Editing a nanobody against a single-stranded DNA-binding protein

The target was the mitochondrial single-stranded DNA-binding protein of Nematostella vectensis.

Target sequence: MGCLLIPLMETLGYCCYLARESNLGVVTKEDRLEDVSRKSFETGLNSVQLIGYTGADPQSFGTDSHSGTRLSLATTSYYRTKDDKLHSKTSWHNISIFKPSLQEKVNLHVRRGSRLFVQGSLDYTSYVDQDGQKKYSTSIIPNDIIILNSRPSPEEEEDF

Starting nanobody, numbered sequentially along the chain: QVQLVESGGGLVQPGGSLRLSCAASGIDIRYDPVGWYRQAPGKQRELVARSAFGASPVYADSVKGRFTISRDNDKSTVYLQMNSLKPEDTAVYYCNIDGVDPDTFEPKESWGQGTQVTVSS

Computed backbone of the complex, before any changes:
């Protein structure tokens, strides 16, 4: 039954459970699976998912030939040190949007304080500033952005 | 340059109450994470209370149930209501606002100079 999925024949967690069977069809199938697996991971995996709040209104940037829209998204975490003291850290994530349809969606519907789900990839850039110093920048390039609230009025019940 | 100005500190007897204010003139704090920290003599600064937009406030265990953080966005002011004060609450209290520069999107953390709270027994 679909033992094209042999003991590890699942649509996802494919086994490369290629326990050495003496016979050879397993080897053949194993070779095909390895080929697909190798091909699938040659570019690597770069995936980020964030849920947070915007810290400013969207801002356009770039040139006519390479324009984009920028957001800053906050996530906050809390942790305790060994002395049981509470600490808080807010991280501001730079989001650089280049897909035209996402730019339009964001510019029309996203404002400071919007709650977003962002799915995309990390992008690392270096440059030399006016003083000759090398600087580094990290940004997230979204594939999708989902607006999780319509920014209801403060009088309304708000669950996110 | 934005400055934060704390006020409302002072000398109070145990069991008393104080309300600290933090005026954030010149900035809109509606959506920024805000917080109160304190530092007793010879100790490191510690978080007392923090409020992030869209989330319930978080408090240090030592102040839960006694302290309440709030804000008035129209006045750009953050408050800390302190009830049932104890000598252990004696410290310099600092307000903190985390935001981003709207032009560069760089994180912009602001701190006040602090206000002294003394609870004498």
């Amino acid at each position: 039954m679909g033992c094209l999925l042999i003991p590890l024949m699942e649509t996802l967690g494919y086994c490369c459970y290629l326990a050495r069977e003496s016979n050879l069809g397993v080897v053949t199938k194993e070779d095909r699976l390895e080929d697909v697996s190798r091909k699938s991971f040659e570019t690597g995996l770069n995936s980020v998912q964030l849920i947070g709040y915007t810290g400013a209104d969207p801002q356009s940037f770039g040139t006519d030939s390479h324009s984009g829209t920028r957001l800053s998204l906050a996530t906050t975490s809390y942790y305790r040190t060994k002395d049981d003291k509470l600490h808080s850290k807010t991280s501001w994530h730079n989001i650089s949007i280049f897909k035209p349809s996402l730019q339009e969606k964001v510019n029309l519907h996203v404002r400071r304080g919007s709650r977003l789900f962002v799915q995309g990839s990390l992008d690392y850039t270096s440059y030399v500033d006016q003083d000759g110093q090398k600087k580094y920048s990290t940004s997230i390039i979204p594939n999708d952005i989902i607006i999780l609230n319509s920014r209801p009025s403060p009088e309304e019940e708000e669950d996110f | 340059q934005v400055q934060l100005v704390e006020s409302g500190g002072g000398l109070v007897q145990p069991g008393g109450s104080l309300r600290l204010s933090c005026a954030a003139s010149g900035i809109d704090i509606r959506y920024d994470p805000v917080g109160w920290y304190r530092q007793a003599p010879g100790k490191q600064r510690e978080l007392v209370a923090r409020s992030a937009f869209g989330a319930s406030p978080v408090y240090a265990d030592s102040v839960k149930g006694r302290f309440t953080i709030s804000r008035d966005n129209d006045k750009s002011t953050v408050y800390l209501q302190m009830n049932s004060l104890k000598p252990e609450d004696t410290a310099v209290y600092y307000c903190n606002i985390d935001g981003v520069d709207p032009d560069t999107f760089e994180p912009k953390e602001s701190w006040g100079q602090g206000t002294q709270v003394t609870v004498s027994s």

None of these binders was made or tested, so every structure and outcome here is computed rather than measured.

Round 1 tried A52P in CDR2, where Ala52 had no consistent contact with the target. Predicted binding was essentially unchanged, and the starting design remained the running best. The proline only grazed the target's Tyr78, and new hydrogen bonds elsewhere, to the target's Tyr53 and Thr90, brought no net benefit.

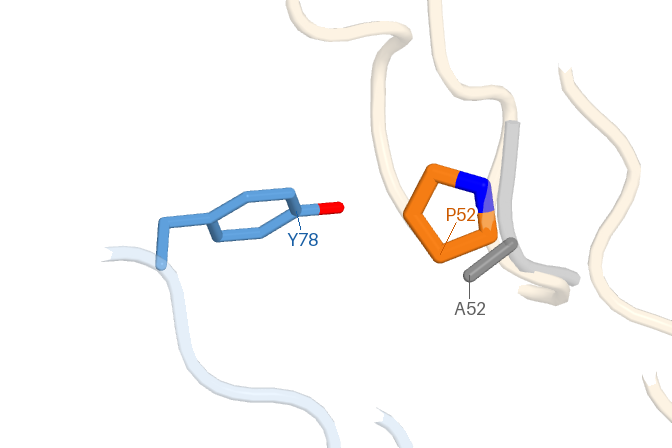
A52P beside the target's Tyr78, with the old side chain in gray, the new one in orange and the target in blue. Each close-up shows one of several predicted models, with close polar atoms joined by dashes; only those that persist from model to model count as bonds in the text.

Round 2 made P107L in CDR3, replacing a proline that rested against the target's Trp92. Predicted affinity fell sharply, and the edit was dropped. No reliable binding pose emerged, which suggests that proline's compact ring fitted the tryptophan or shaped the loop in a way leucine could not.

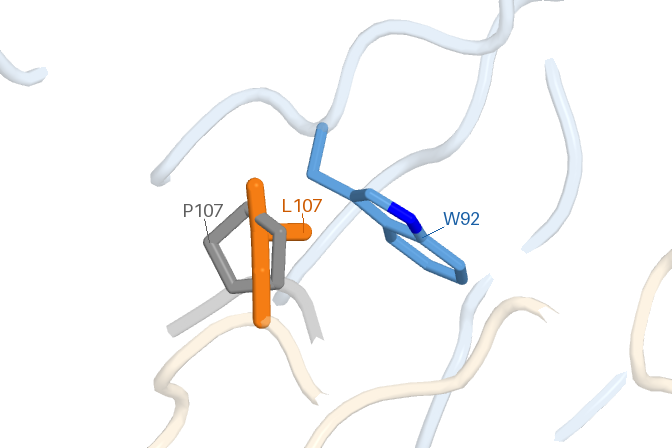
P107L and the target's Trp92.

In round 3, R50S replaced a CDR2 arginine that lay against the target's Tyr78 and hydrogen-bonded to its Ser88 and Thr90. The edit was predicted to improve binding and entered the running best. Ser50 kept the contact with Tyr78 and added a hydrogen bond to it. The binder's Leu47, Ala52 and Val58 gained contacts with the target's His87, Thr76 and Leu86, respectively, so the smaller side chain may have let the surfaces settle closer.

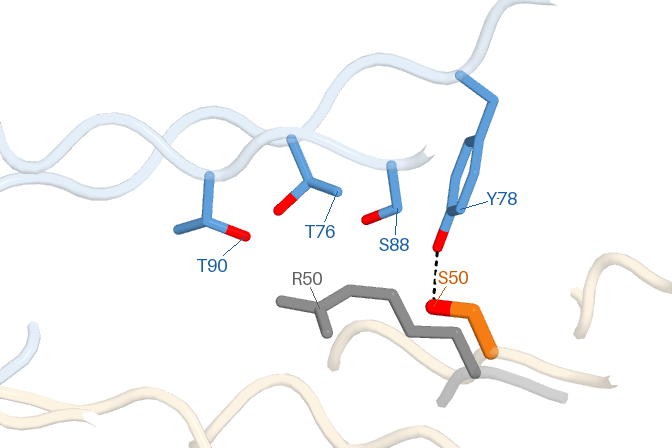
R50S among the target's Thr76, Tyr78, Ser88 and Thr90.

Round 4 tried P33N in CDR1, where Pro33 only brushed the target's Thr76, Thr90 and Trp92. Predicted affinity rose, and Asn33 joined Ser50 in the running best. The asparagine hydrogen-bonded to both threonines. Its amide can donate and accept hydrogen bonds, which probably suited their hydroxyls better than a proline ring did.

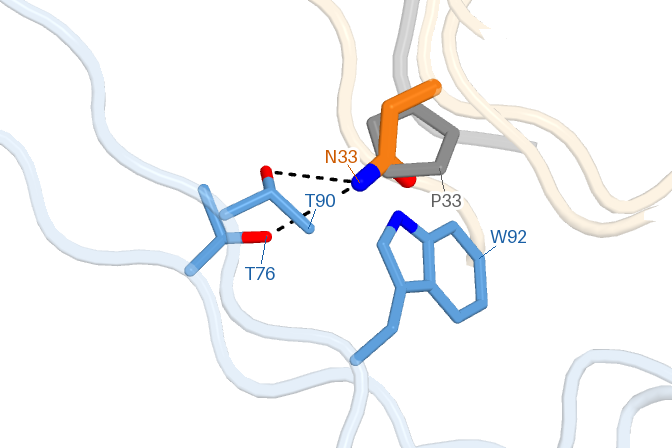
P33N with the target's Thr76, Thr90 and Trp92.

Round 5 restored the arginine with S50R, replacing the serine that hydrogen-bonded to the target's Tyr78. Predicted binding was about the same, so Ser50 stayed. Arg50 recovered its bonds to the target's Ser88 and Thr90, while the binder lost a bond to the target's Thr76 and a contact with its Leu86. These changes may have cancelled out, leaving serine no clear advantage once Asn33 was present.

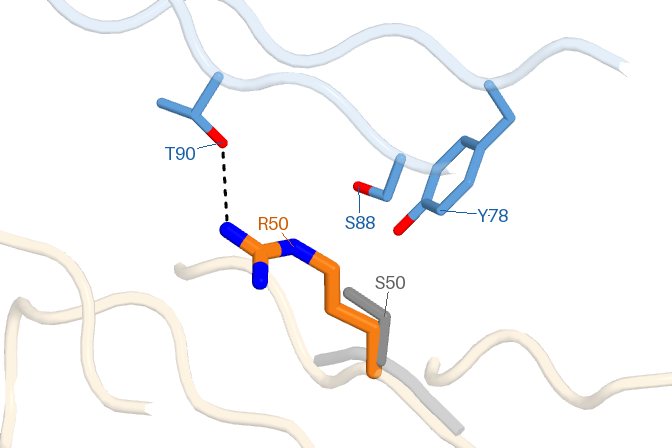
S50R with the target's Tyr78, Ser88 and Thr90.

Round 6 made G99I at a CDR3 glycine that lightly touched the target's Trp92. The edit was predicted to impair binding severely and was discarded. The binder could no longer be placed with confidence. Glycine permits backbone shapes that are difficult for a beta-branched residue such as isoleucine, and the loop may have needed that freedom.

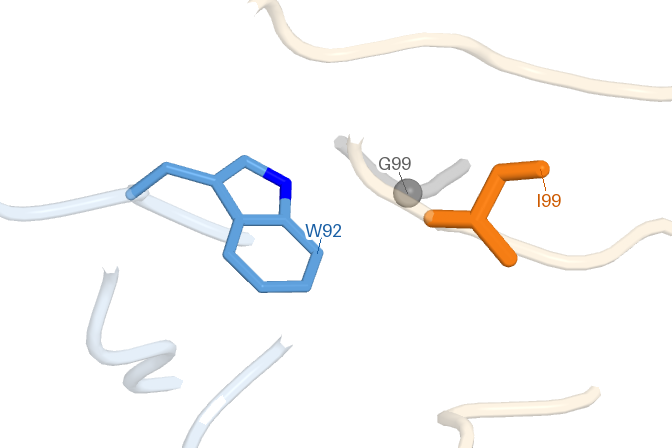
G99I near the target's Trp92.

In round 7, D98E lengthened a CDR3 aspartate that hydrogen-bonded to the target's Trp92. Predicted binding was greatly reduced, and the running best stood. The binder adopted a different pose, with Glu98 near the target's Asp57, another negative charge. In this version of the loop, the extra carbon may have upset the geometry around Trp92.

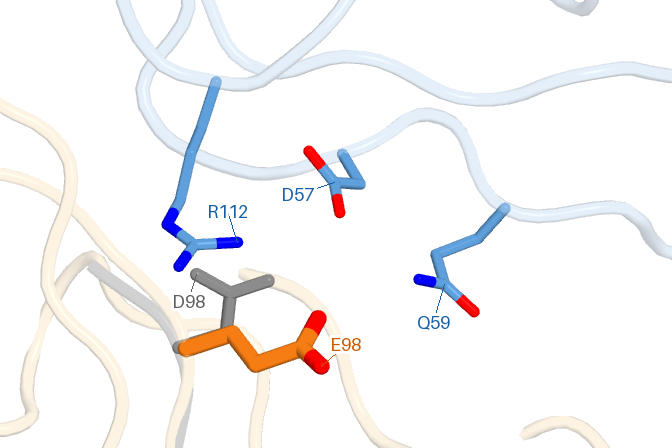
D98E with the target's Asp57, Gln59 and Arg112, the old binder laid onto the new pose.

Round 8 combined N33D+D103G+F105Y+P107S. Asn33 had bonded to the target's Thr76 and Thr90, Asp103 had a backbone hydrogen bond to its Gln59, and Pro107 sat on its Trp92. Phe105 covered a target patch of Ala56, Gln59, Arg70, Leu71 and Ser72. Predicted affinity fell steeply, and none of the edits was kept. With no dependable pose and several contacts altered at once, the loss could not be assigned to one edit.

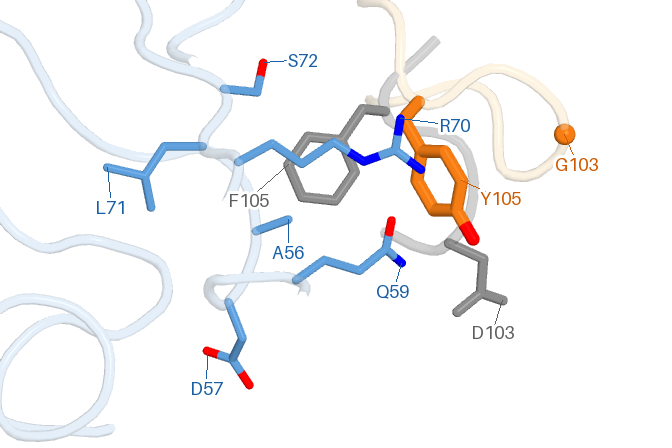
F105Y and D103G laid onto the earlier pose, near the target's Ala56, Gln59, Arg70, Leu71 and Ser72.

Round 9 tried Y59K in CDR2, where the tyrosine skimmed the target's Arg80 and Leu86. This was predicted to weaken binding, so Tyr59 stayed. Lys59 made only faint contact with Leu86. The binder's Glu46 gained a salt bridge to the target's Lys85, while the binder's Leu47 lost contact with the target's His87. These shifts did not clearly explain the result.

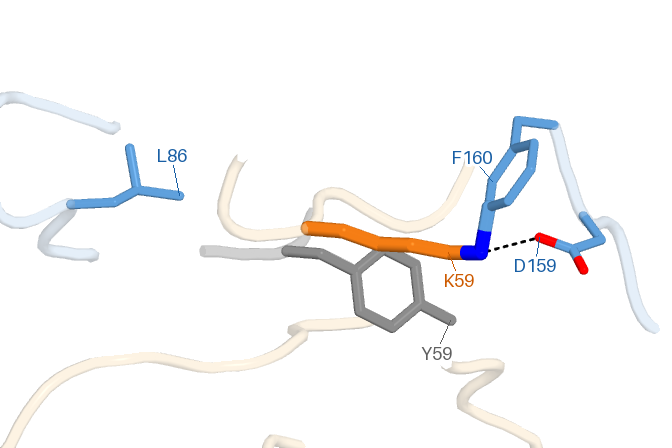
Y59K with the target's Leu86, Asp159 and Phe160.

Round 10 returned with G99Y to the glycine at the edge of the target's Trp92. Predicted binding was reduced, and the glycine was retained. Tyr99 still hardly touched the tryptophan, and the binder's Asp98 lost its hydrogen bond to it. Since the larger tyrosine did less harm than isoleucine, backbone shape seemed a better explanation than bulk alone.

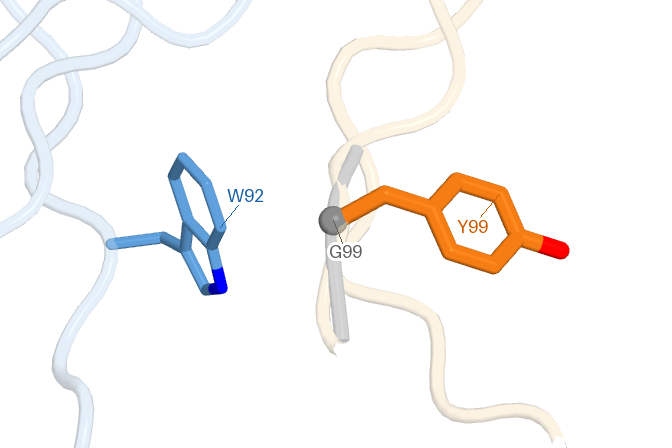
G99Y near the target's Trp92.

Round 11 made D28Y+D32I+V58W+P107F. Both CDR1 aspartates had formed salt bridges with the target's Arg112, while Val58 lay against its Tyr78 and Leu86, and Pro107 against its Trp92. The set was predicted to weaken binding greatly and was dropped. No convincing pose remained. Losing the charges opposite Arg112 and crowding the interface with large rings were both plausible causes, but neither was isolated.

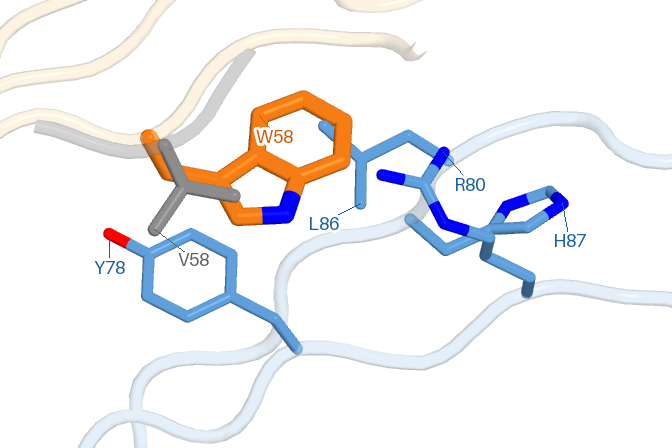
V58W laid onto the earlier pose, among the target's Tyr78, Arg80, Leu86 and His87.

Round 12 tried N33P+G54R+D98N+P107G. Asn33 had bonded to the target's Thr76 and Thr90, and Gly54 had a backbone hydrogen bond to its Tyr53. Asp98 and Pro107 both engaged the target's Trp92. Predicted affinity fell, leaving the running best as it was.

Arg54 lay against the target's Tyr53 and Pro152, and Asn98 preserved the bond to Trp92. However, Pro33 touched Thr90 without hydrogen bonding, and Gly107 scarcely reached Trp92. Those losses may have outweighed the new contacts, although the edits' effects could not be separated.

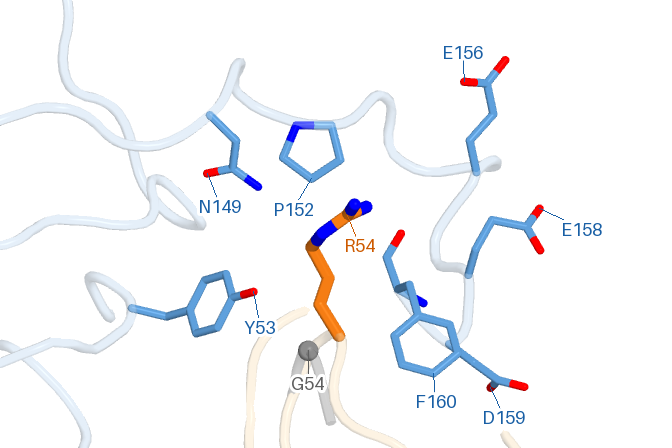
G54R with target residues including Tyr53, Asn149 and Pro152.

Round 13 combined A55L+D98E+D103N+F105L. Ala55 in CDR2 had no lasting target contact. Asp98 bonded to the target's Trp92 and Asp103 to its Gln59, while Phe105 covered its patch around Arg70 and Leu71. Together the edits were predicted to strengthen binding, and all were carried into the running best.

Leu55 reached the target's Thr76. Asn103 kept the backbone hydrogen bond to Gln59, and the binder's Pro102 gained one too. The smaller Leu105 still touched Gln59, Arg70 and Leu71, while Glu98 only grazed the target's Thr90 and Trp92. Added nonpolar contact and a better-seated CDR3 may have helped, but no single edit could be credited. D98E had been very damaging alone, so its effect apparently depended on the accompanying edits.

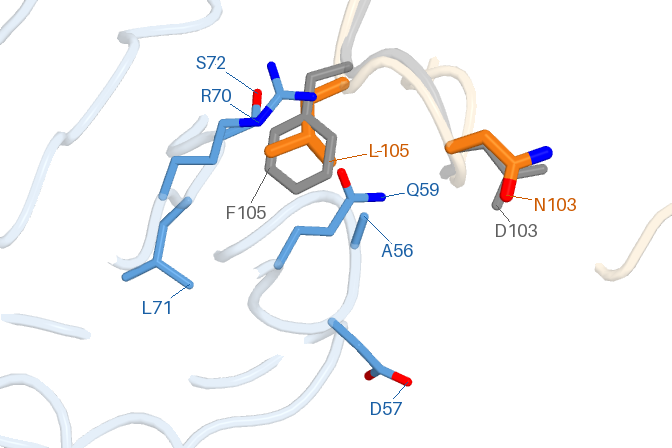
F105L and D103N beside the target's Ala56, Asp57, Gln59, Arg70, Leu71 and Ser72.

In round 14, Y31N replaced a CDR1 tyrosine that lay on the target's Arg112 and Gly113. The edit was predicted to impair binding and was not kept. Asn31 touched Arg112 and hydrogen-bonded to it, but no longer covered Gly113. A broad aromatic face probably served this spot better than a small polar group.

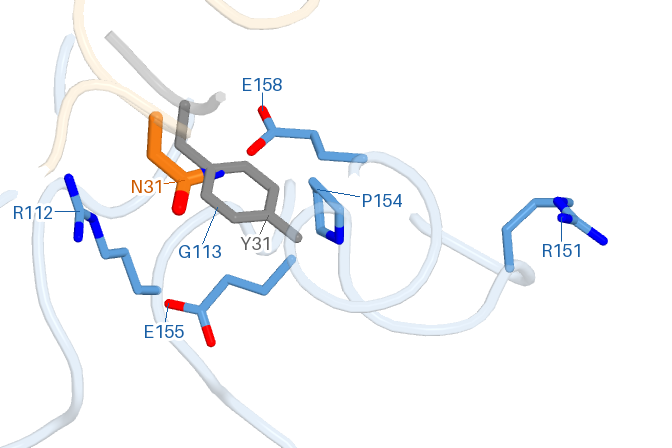
Y31N with target residues including Arg112, Gly113 and Arg151.

Round 15 made Y31R+A52V+P102S+L105P. Tyr31 had covered the target's Arg112 and Gly113, and Ala52 touched its Thr76. Pro102 had a backbone hydrogen bond to the target's Gln59, which Leu105 contacted along with Arg70 and Leu71. Predicted affinity fell a long way, and the set was discarded. There was no trustworthy pose to inspect. Arg31 might have repelled the target's Arg112, or relocating a proline might have distorted CDR3.

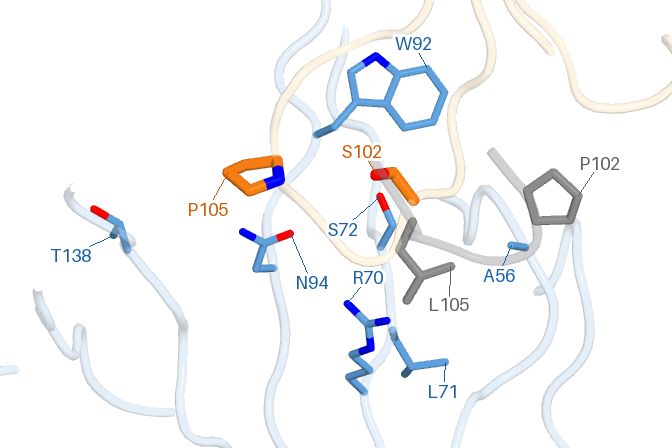
L105P and P102S laid onto the earlier pose, near target residues including Ala56, Arg70, Leu71 and Trp92.

Round 16 tried D28A+F53M+V100I+L105M. Asp28 by now only brushed the target's Arg112, and Phe53 rested on its Tyr53 and Gly113. Val100 sat against the target's Gly55, Ala56, Ser72 and Trp92, and Leu105 against its Gln59, Arg70 and Leu71. Predicted binding was reduced, and the running best stood.

Each new residue kept its predecessor's partners, and Met105 also reached Ala56, but the binder's Asn103 lost its backbone bond to Gln59. That loss, or the cost of ordering flexible methionines, may have contributed, though the contacts offered no clear answer.

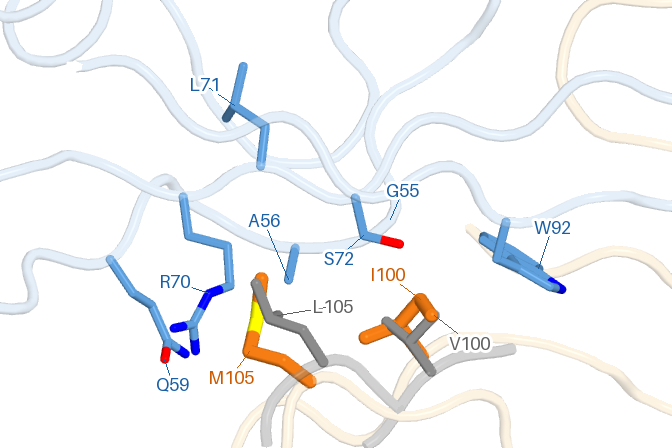
L105M and V100I among the target's Gly55, Ala56, Gln59, Arg70, Leu71, Ser72 and Trp92.

The best design overall came from round 13 and carried P33N+R50S+A55L+D98E+D103N+F105L. Its predicted binding was greatly improved over the start, and its interface was modelled with confidence.

Final sequence: QVQLVESGGGLVQPGGSLRLSCAASGIDIRYDNVGWYRQAPGKQRELVASSAFGLSPVYADSVKGRFTISRDNDKSTVYLQMNSLKPEDTAVYYCNIEGVDPNTLEPKESWGQGTQVTVSS

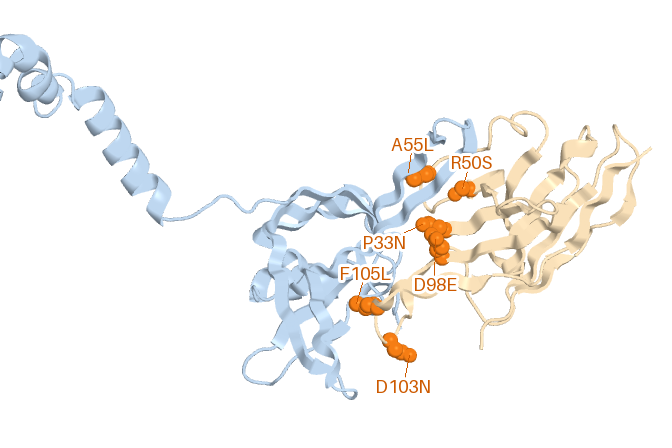
The whole final complex, with the target in pale blue, the binder in pale orange and side chains that differ from the start as orange spheres.

For this target, the predictions favored a CDR3 with compact Val100 and Pro107 against the target's Trp92, and flexible Gly99 alongside. The best version of that loop also made backbone hydrogen bonds from Pro102 and Asn103 to the target's Gln59, and laid nonpolar Leu105 against its Arg70 and Leu71. In CDR1, they favored aromatic Tyr31 over the target's Arg112 and Gly113, and a small hydrogen-bonding residue, Asn33, at its Thr90. Acidic Asp32 supplied a salt bridge to Arg112, though it was never edited alone.

In CDR2, the favored design set small, polar Ser50 against the target's Tyr78, although arginine did about as well once Asn33 was present. Nonpolar side chains surrounded it: Ala52 and Leu55 on the target's Thr76, Phe53 on its Tyr53, and Val58, with framework Leu47, on its Leu86. The binder's Tyr59 and Asp61 held the target's Arg80 through a backbone hydrogen bond and a salt bridge.

The predictions argued against isoleucine or tyrosine at binder position 99, replacing Pro107, and trading Tyr31 for asparagine or Tyr59 for lysine. They supported Glu98 only in the company of the other edits from its winning round.